Engineer: The target is small ribosomal subunit protein eS17 from Heimdallarchaeum: MGNVRTSQIKKLAKQIVRDFHDQLNLDFQNNKHVVEQVCSPMTKHMRNRIAGYVTRIMRKFQDKTIQVLEEL

The starting binder is a nanobody, numbered sequentially along its chain: QVQLQESGGGLVQPGGSLRLSCAASGLIDRPLFMGWFRQAPGKEREFVAMIFRQVGFTDYADSVKGRFTISRDNGKNTVYLQMDSLKPEDTAVYYCAAKTLVGRTKGGIIFEKSWGQGTQVTVSS

Where do they meet?

Analyst: The nanobody's CDR loops and some framework residues cover a mostly helical surface. The target offers a stretch from Arg5 to Gln23, another around Gln37 to Cys39, and a loop from Ser40 to Thr43 leading to Met46. All structures and binding changes here are computational predictions, not observations. Each mutant is compared with the reference, meaning the best design so far.

Engineer: Does the Arg104Gln mutant, in CDR3, bind less well than the starting design?

Analyst: No, it is predicted to bind better, and it becomes the reference. Arg104 forms a salt bridge with the target's Asp22, hydrogen bonds to the Asp19 backbone and lies against Phe20. Glutamine gives up the salt bridge, keeps the rest and adds packing on Gln23. The binder's Leu101 and Thr105 also gain contacts with Phe20 and Gln23, so a closer-fitting loop may outweigh the charge pair.

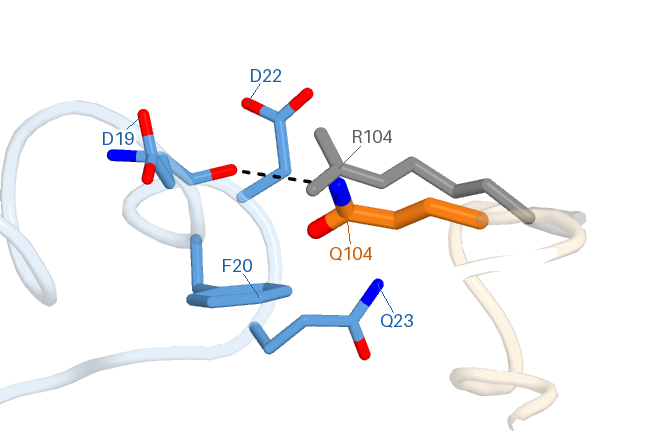
Arg104Gln beside Asp19, Phe20, Asp22 and Gln23, with the old side chain gray, the new one orange and target residues blue. These views use one predicted model apiece and draw its polar contacts as dashes; only those that persist from model to model count as bonds in the text.

Engineer: Should Phe33Asn, in CDR1, be considered a gain-of-binding mutation?

Analyst: No, it is predicted to be neutral, so the reference stands. Phe33 rests on the target's Ser40 and Pro41, whereas asparagine hydrogen bonds to the backbone of Val38, Cys39 and Ser40. In this setting, the polar bonds seem roughly to offset the lost packing.

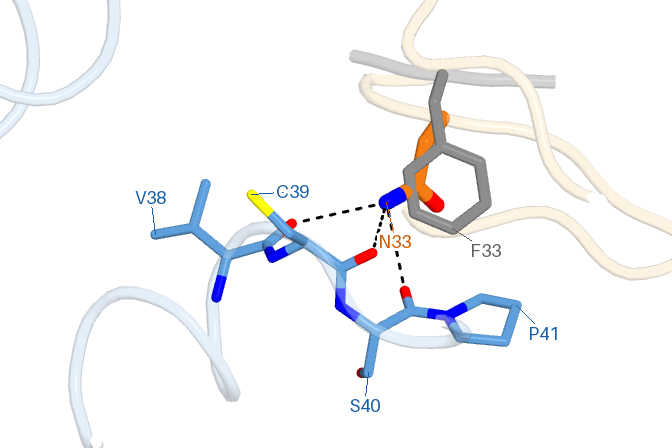
Phe33Asn with the target's Val38, Cys39, Ser40 and Pro41.

Engineer: Does Gln104Ser improve complementarity at the interface?

Analyst: No, predicted binding worsens, and Gln104 stays. Serine hydrogen bonds to the target's Gln23 but loses the Asp19 backbone bond and the packing on Phe20 and Gln23. Both arginine and glutamine reach Asp19 and Phe20, so serine is probably too short.

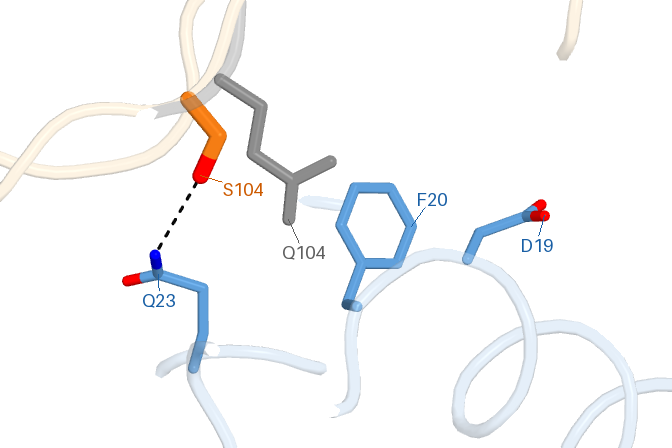
Gln104Ser with the target's Asp19, Phe20 and Gln23.

Engineer: Does Val55Leu, in CDR2, give better affinity than the reference has?

Analyst: No, the expected affinity is poorer, so valine stays. Val55 nestles against the target's Lys11, Leu12 and Gln15, while leucine keeps only Leu12. The binder's Met50 and Phe52 lose some packing too, suggesting that the longer side chain unseats CDR2.

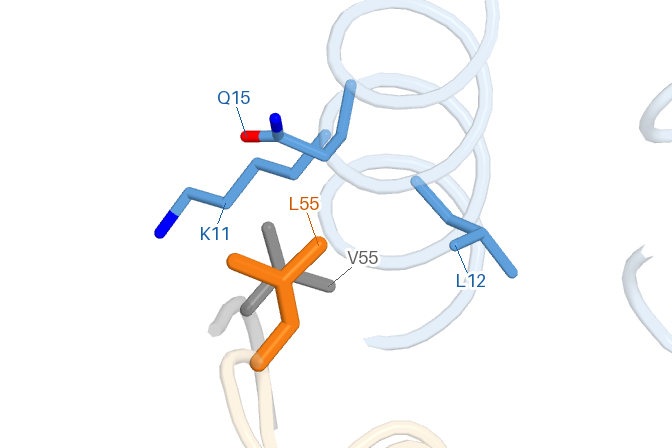
Val55Leu with the target's Lys11, Leu12 and Gln15.

Engineer: Is Phe57Val, also in CDR2, harmful or helpful?

Analyst: Very helpful, according to the prediction, and it joins Gln104 in the reference. Phe57 touches the target's Arg5, Gln8, Ile9, Leu12, Met42, Met46 and Ile50; valine keeps just Gln8 and Leu12. The binder's Asp59 gains packing on Met42 but loses its salt bridge with Arg5. The ring may be crowding the site, though the contacts alone don't explain so large a gain.

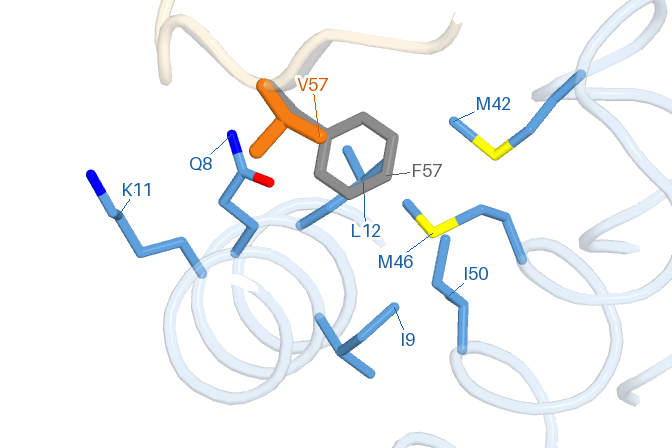
Phe57Val with target residues including Gln8, Ile9, Leu12, Met42 and Met46.

Engineer: Is the Lys106Ser mutant, in CDR3, better, worse or the same for binding?

Analyst: About the same in the model, so it is not adopted. Lys106 only grazes the target's Gln23, and serine makes no lasting contact. There seems to be little here to lose.

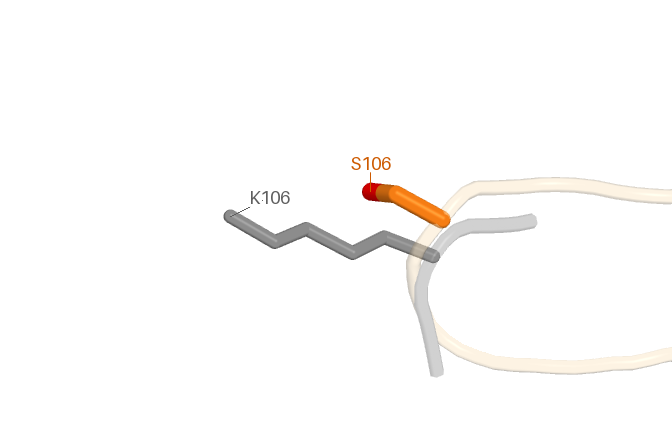
Lys106Ser, with no target residue near enough to be drawn.

Engineer: With Val57 now in place, does the Phe33Asn mutant bind less well than the reference?

Analyst: Yes, it is predicted to bind far less well, and Phe33 stays. The ring now lies on the target's Cys39 and Pro41. Asparagine replaces that packing with a backbone hydrogen bond to Ser40 alone, and the binder's Asp59 loses Met42. The sparser bonding may contribute, but it doesn't fully explain the drop. A mutation that is neutral in one background can be costly in another.

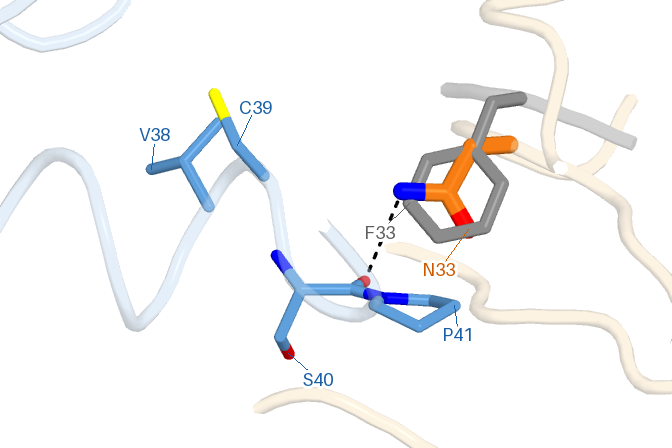
Phe33Asn in the Val57 background, with the target's Val38, Cys39, Ser40 and Pro41.

Engineer: Should Phe52Leu, in CDR2, be considered a gain-of-binding mutation?

Analyst: No, it loses a great deal of predicted binding and is set aside. Phe52 spans a hydrophobic patch formed by the target's Leu12, Cys39 and Met42. With leucine, the model cannot place the nanobody reliably, so there are no new contacts to interpret. The patch may need the breadth of a flat ring.

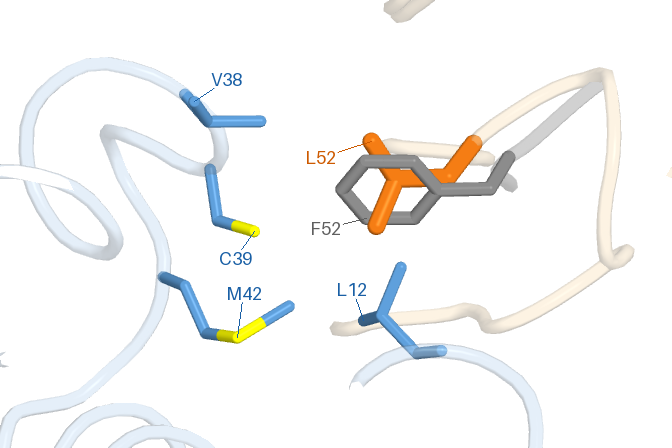
Phe52Leu with the target's Leu12, Val38, Cys39 and Met42.

Engineer: Does Gln54Lys, in the same loop, improve complementarity?

Analyst: No, predicted binding is essentially unchanged, and Gln54 stays. Glutamine brushes the target's Gln15, and lysine brushes Gln15 and Asp19. The opposite charges form no salt bridge, and such a loose approach is probably worth little.

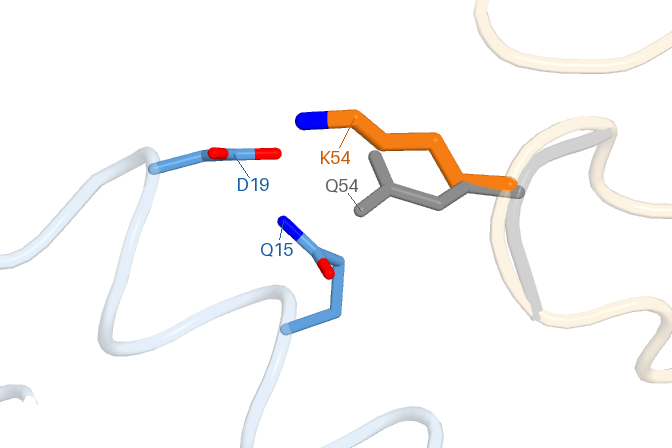
Gln54Lys with the target's Gln15 and Asp19.

Engineer: Does Met50Ala, again in CDR2, give better affinity than the reference has?

Analyst: No, the computed affinity is much poorer, so methionine stays. Met50 presses against Pro41 and Met42 in the target's loop, whereas alanine scarcely reaches Pro41. The binder's Leu32 also loses Val38. Removing the long nonpolar side chain probably leaves a gap beside that loop.

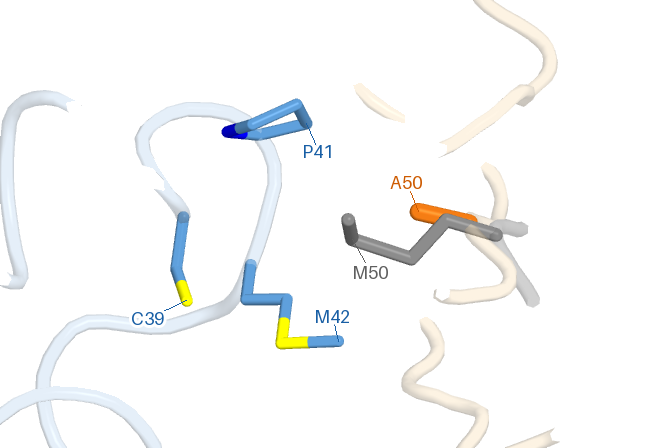
Met50Ala with the target's Cys39, Pro41 and Met42.

Engineer: Is Phe111Gly, in CDR3, harmful or helpful?

Analyst: Very harmful, by the prediction, and the reference is unchanged. Phe111 covers the target's Gln37 and Val38, and with glycine no trustworthy binding arrangement emerges. Glycine removes the whole ring and makes the backbone more flexible, and either effect could be responsible.

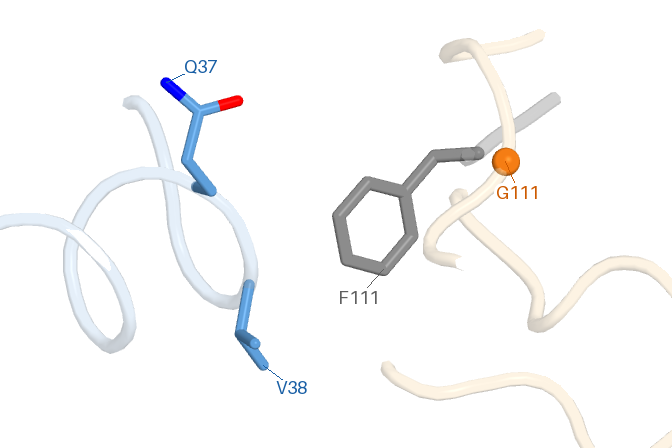
Phe111Gly with the target's Gln37 and Val38.

Engineer: Is the Phe33Val mutant better, worse or the same for binding?

Analyst: About the same, as modelled, so Phe33 stays. Valine gives up the packing on the target's Cys39 and Pro41 and has no persistent contact of its own. Elsewhere, the binder's Phe52 picks up Val38 as Leu32 releases it, and Asp59 regains its salt bridge with Arg5. Those shifts may compensate. Lost ring packing alone therefore seems unlikely to explain the asparagine result.

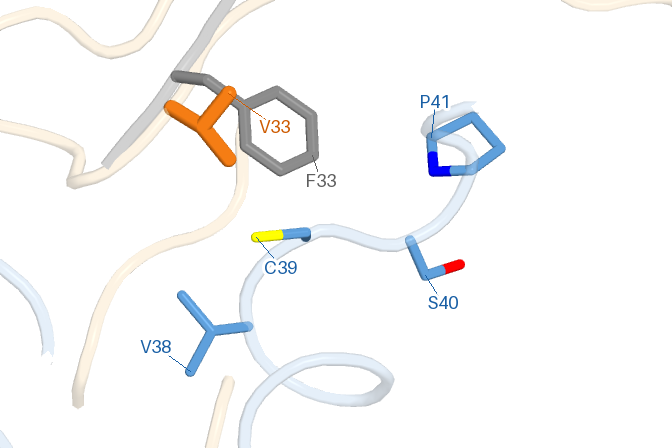
Phe33Val with the target's Val38, Cys39, Ser40 and Pro41.

Engineer: Does the Leu32Ala mutant, next door in CDR1, bind less well than the reference?

Analyst: Yes, much less well in the prediction, and leucine stays. Leu32 leans on the target's Val38, while alanine has no stable contact. Yet the Phe33Val mutant loses that same contact at no clear cost, so leucine's bulk may also support the shape of the binder's loops.

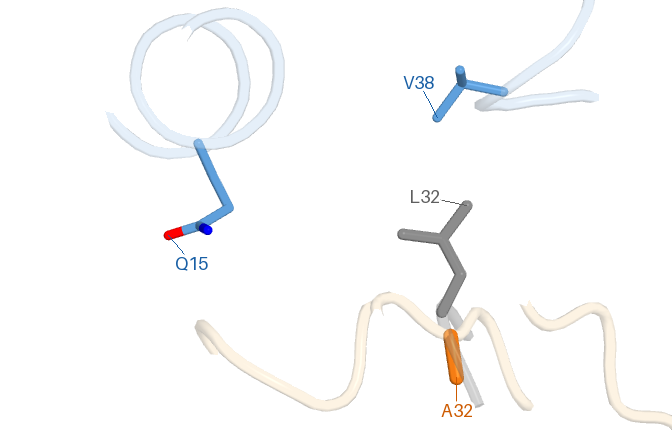
Leu32Ala with the target's Gln15 and Val38.

Engineer: Should Lys99Tyr, in CDR3, be considered a gain-of-binding mutation?

Analyst: No, predicted binding falls sharply, and lysine stays. Lys99 hydrogen bonds to the target's backbone at Gln37, Val38 and Ser40, where a helix ends. Carbonyl oxygens at a helix end are natural partners for a positively charged amino group. The tyrosine mutant has no dependable modelled position, plausibly because a rigid, neutral ring cannot reproduce those bonds.

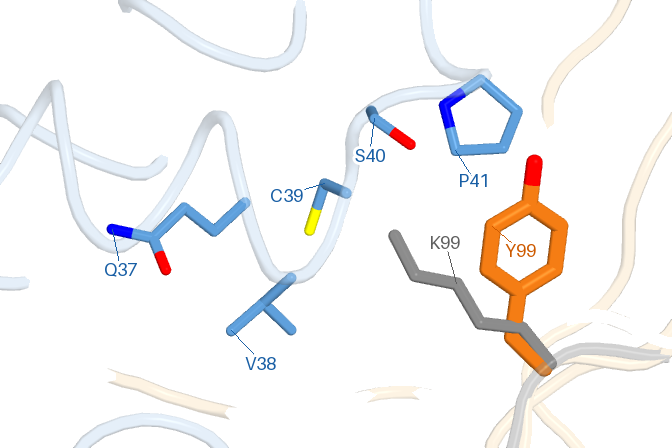
Lys99Tyr with the target's Gln37 through Pro41.

Engineer: Does Phe33His improve complementarity at the interface?

Analyst: Yes, predicted binding improves, and the mutant becomes the reference. Packing on the target's Cys39 and Pro41 gives way to hydrogen bonds with the backbone of Val38 and Ser40, while the binder's Leu32 loses Val38. Histidine keeps a flat ring and adds polar nitrogens. Since asparagine also bonds to this backbone without a gain, the combination of shape and polarity may be what counts.

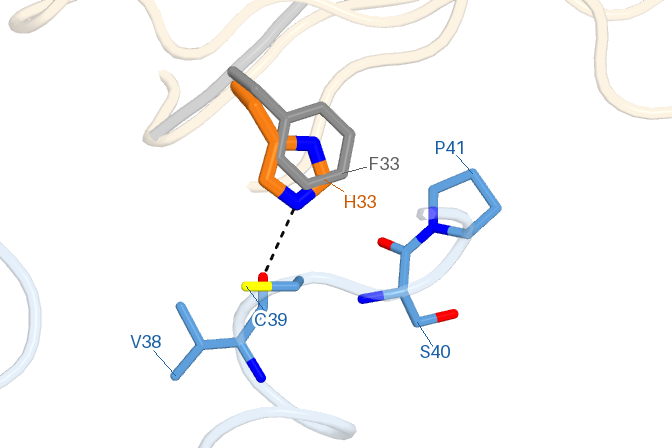
Phe33His with the target's Val38, Cys39, Ser40 and Pro41.

Engineer: Does Ile109Leu, in CDR3, give better affinity than the reference has?

Analyst: No, the expected affinity is about equal, and isoleucine stays. Both side chains sit against the target's Phe20 and Gln23, although the binder's Gln104 loses a hydrogen bond to Gln23 in the mutant. This spot seems to accept either branching pattern.

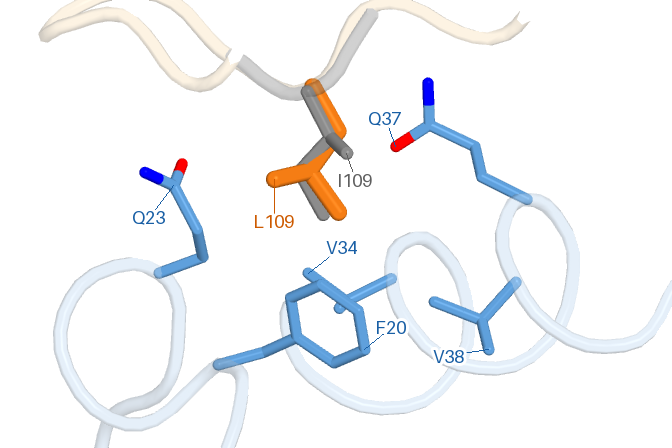
Ile109Leu with target residues including Phe20, Gln23 and Val34.

Engineer: Is Phe52Met harmful or helpful?

Analyst: Strongly harmful, the model suggests, so Phe52 stays. In place of the ring's packing on the target's Leu12, Cys39 and Met42, methionine yields no reliable arrangement of the complex. Leucine fares the same way, which suggests that hydrophobicity is not enough without the ring's size and shape.

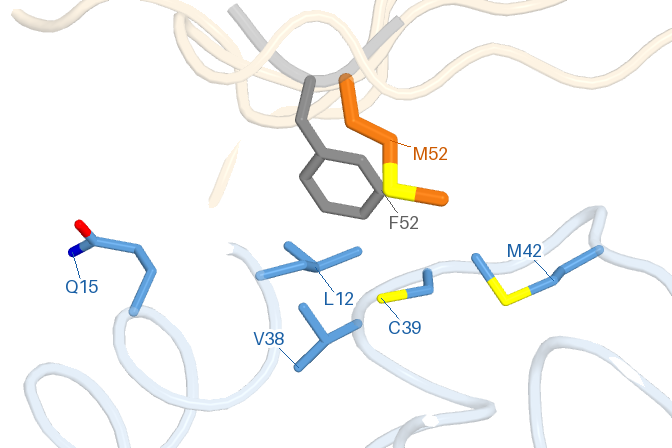
Phe52Met with target residues including Leu12, Cys39 and Met42.

Engineer: Which design comes out best overall?

Analyst: The one carrying Arg104Gln, Phe57Val and Phe33His. It is predicted to bind far better than the start, and its interface is modelled with confidence.

Its sequence is: QVQLQESGGGLVQPGGSLRLSCAASGLIDRPLHMGWFRQAPGKEREFVAMIFRQVGVTDYADSVKGRFTISRDNGKNTVYLQMDSLKPEDTAVYYCAAKTLVGQTKGGIIFEKSWGQGTQVTVSS

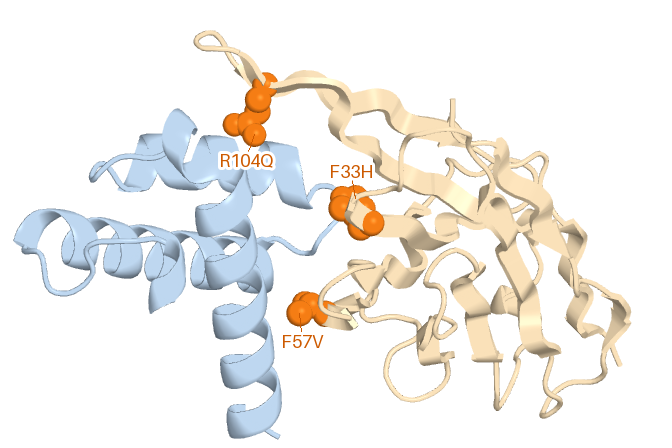
The whole final complex, with the target pale blue, the binder pale orange and the side chains that differ from the start as orange spheres.

Engineer: So what does this target want from a binder?

Analyst: The predictions favor nonpolar packing combined with hydrogen bonds to the target's backbone. For packing, they favor the binder's aromatic Phe52 on Leu12, Cys39 and Met42, the long Met50 on Pro41 and Met42, and Phe111 on Gln37 and Val38, with leucine retained at 32. Compact valines suit positions 55 and 57, against the target helix that carries Leu12.

For polar contacts, they favor Lys99 and His33 at the target's backbone from Gln37 to Ser40, and Gln104, neutral yet long enough to reach Asp19 and Phe20. The binder's Asp59 also pairs with Arg5 and bonds to Thr43 in the final model, though no mutant tests it. Positions 54, 106 and 109 tolerate the substitutions tried.

The predictions argue against extra bulk at 55 or 57, very small side chains at 32, 50, 104 or 111, leucine or methionine at 52, tyrosine at 99, and asparagine at 33 alongside Val57.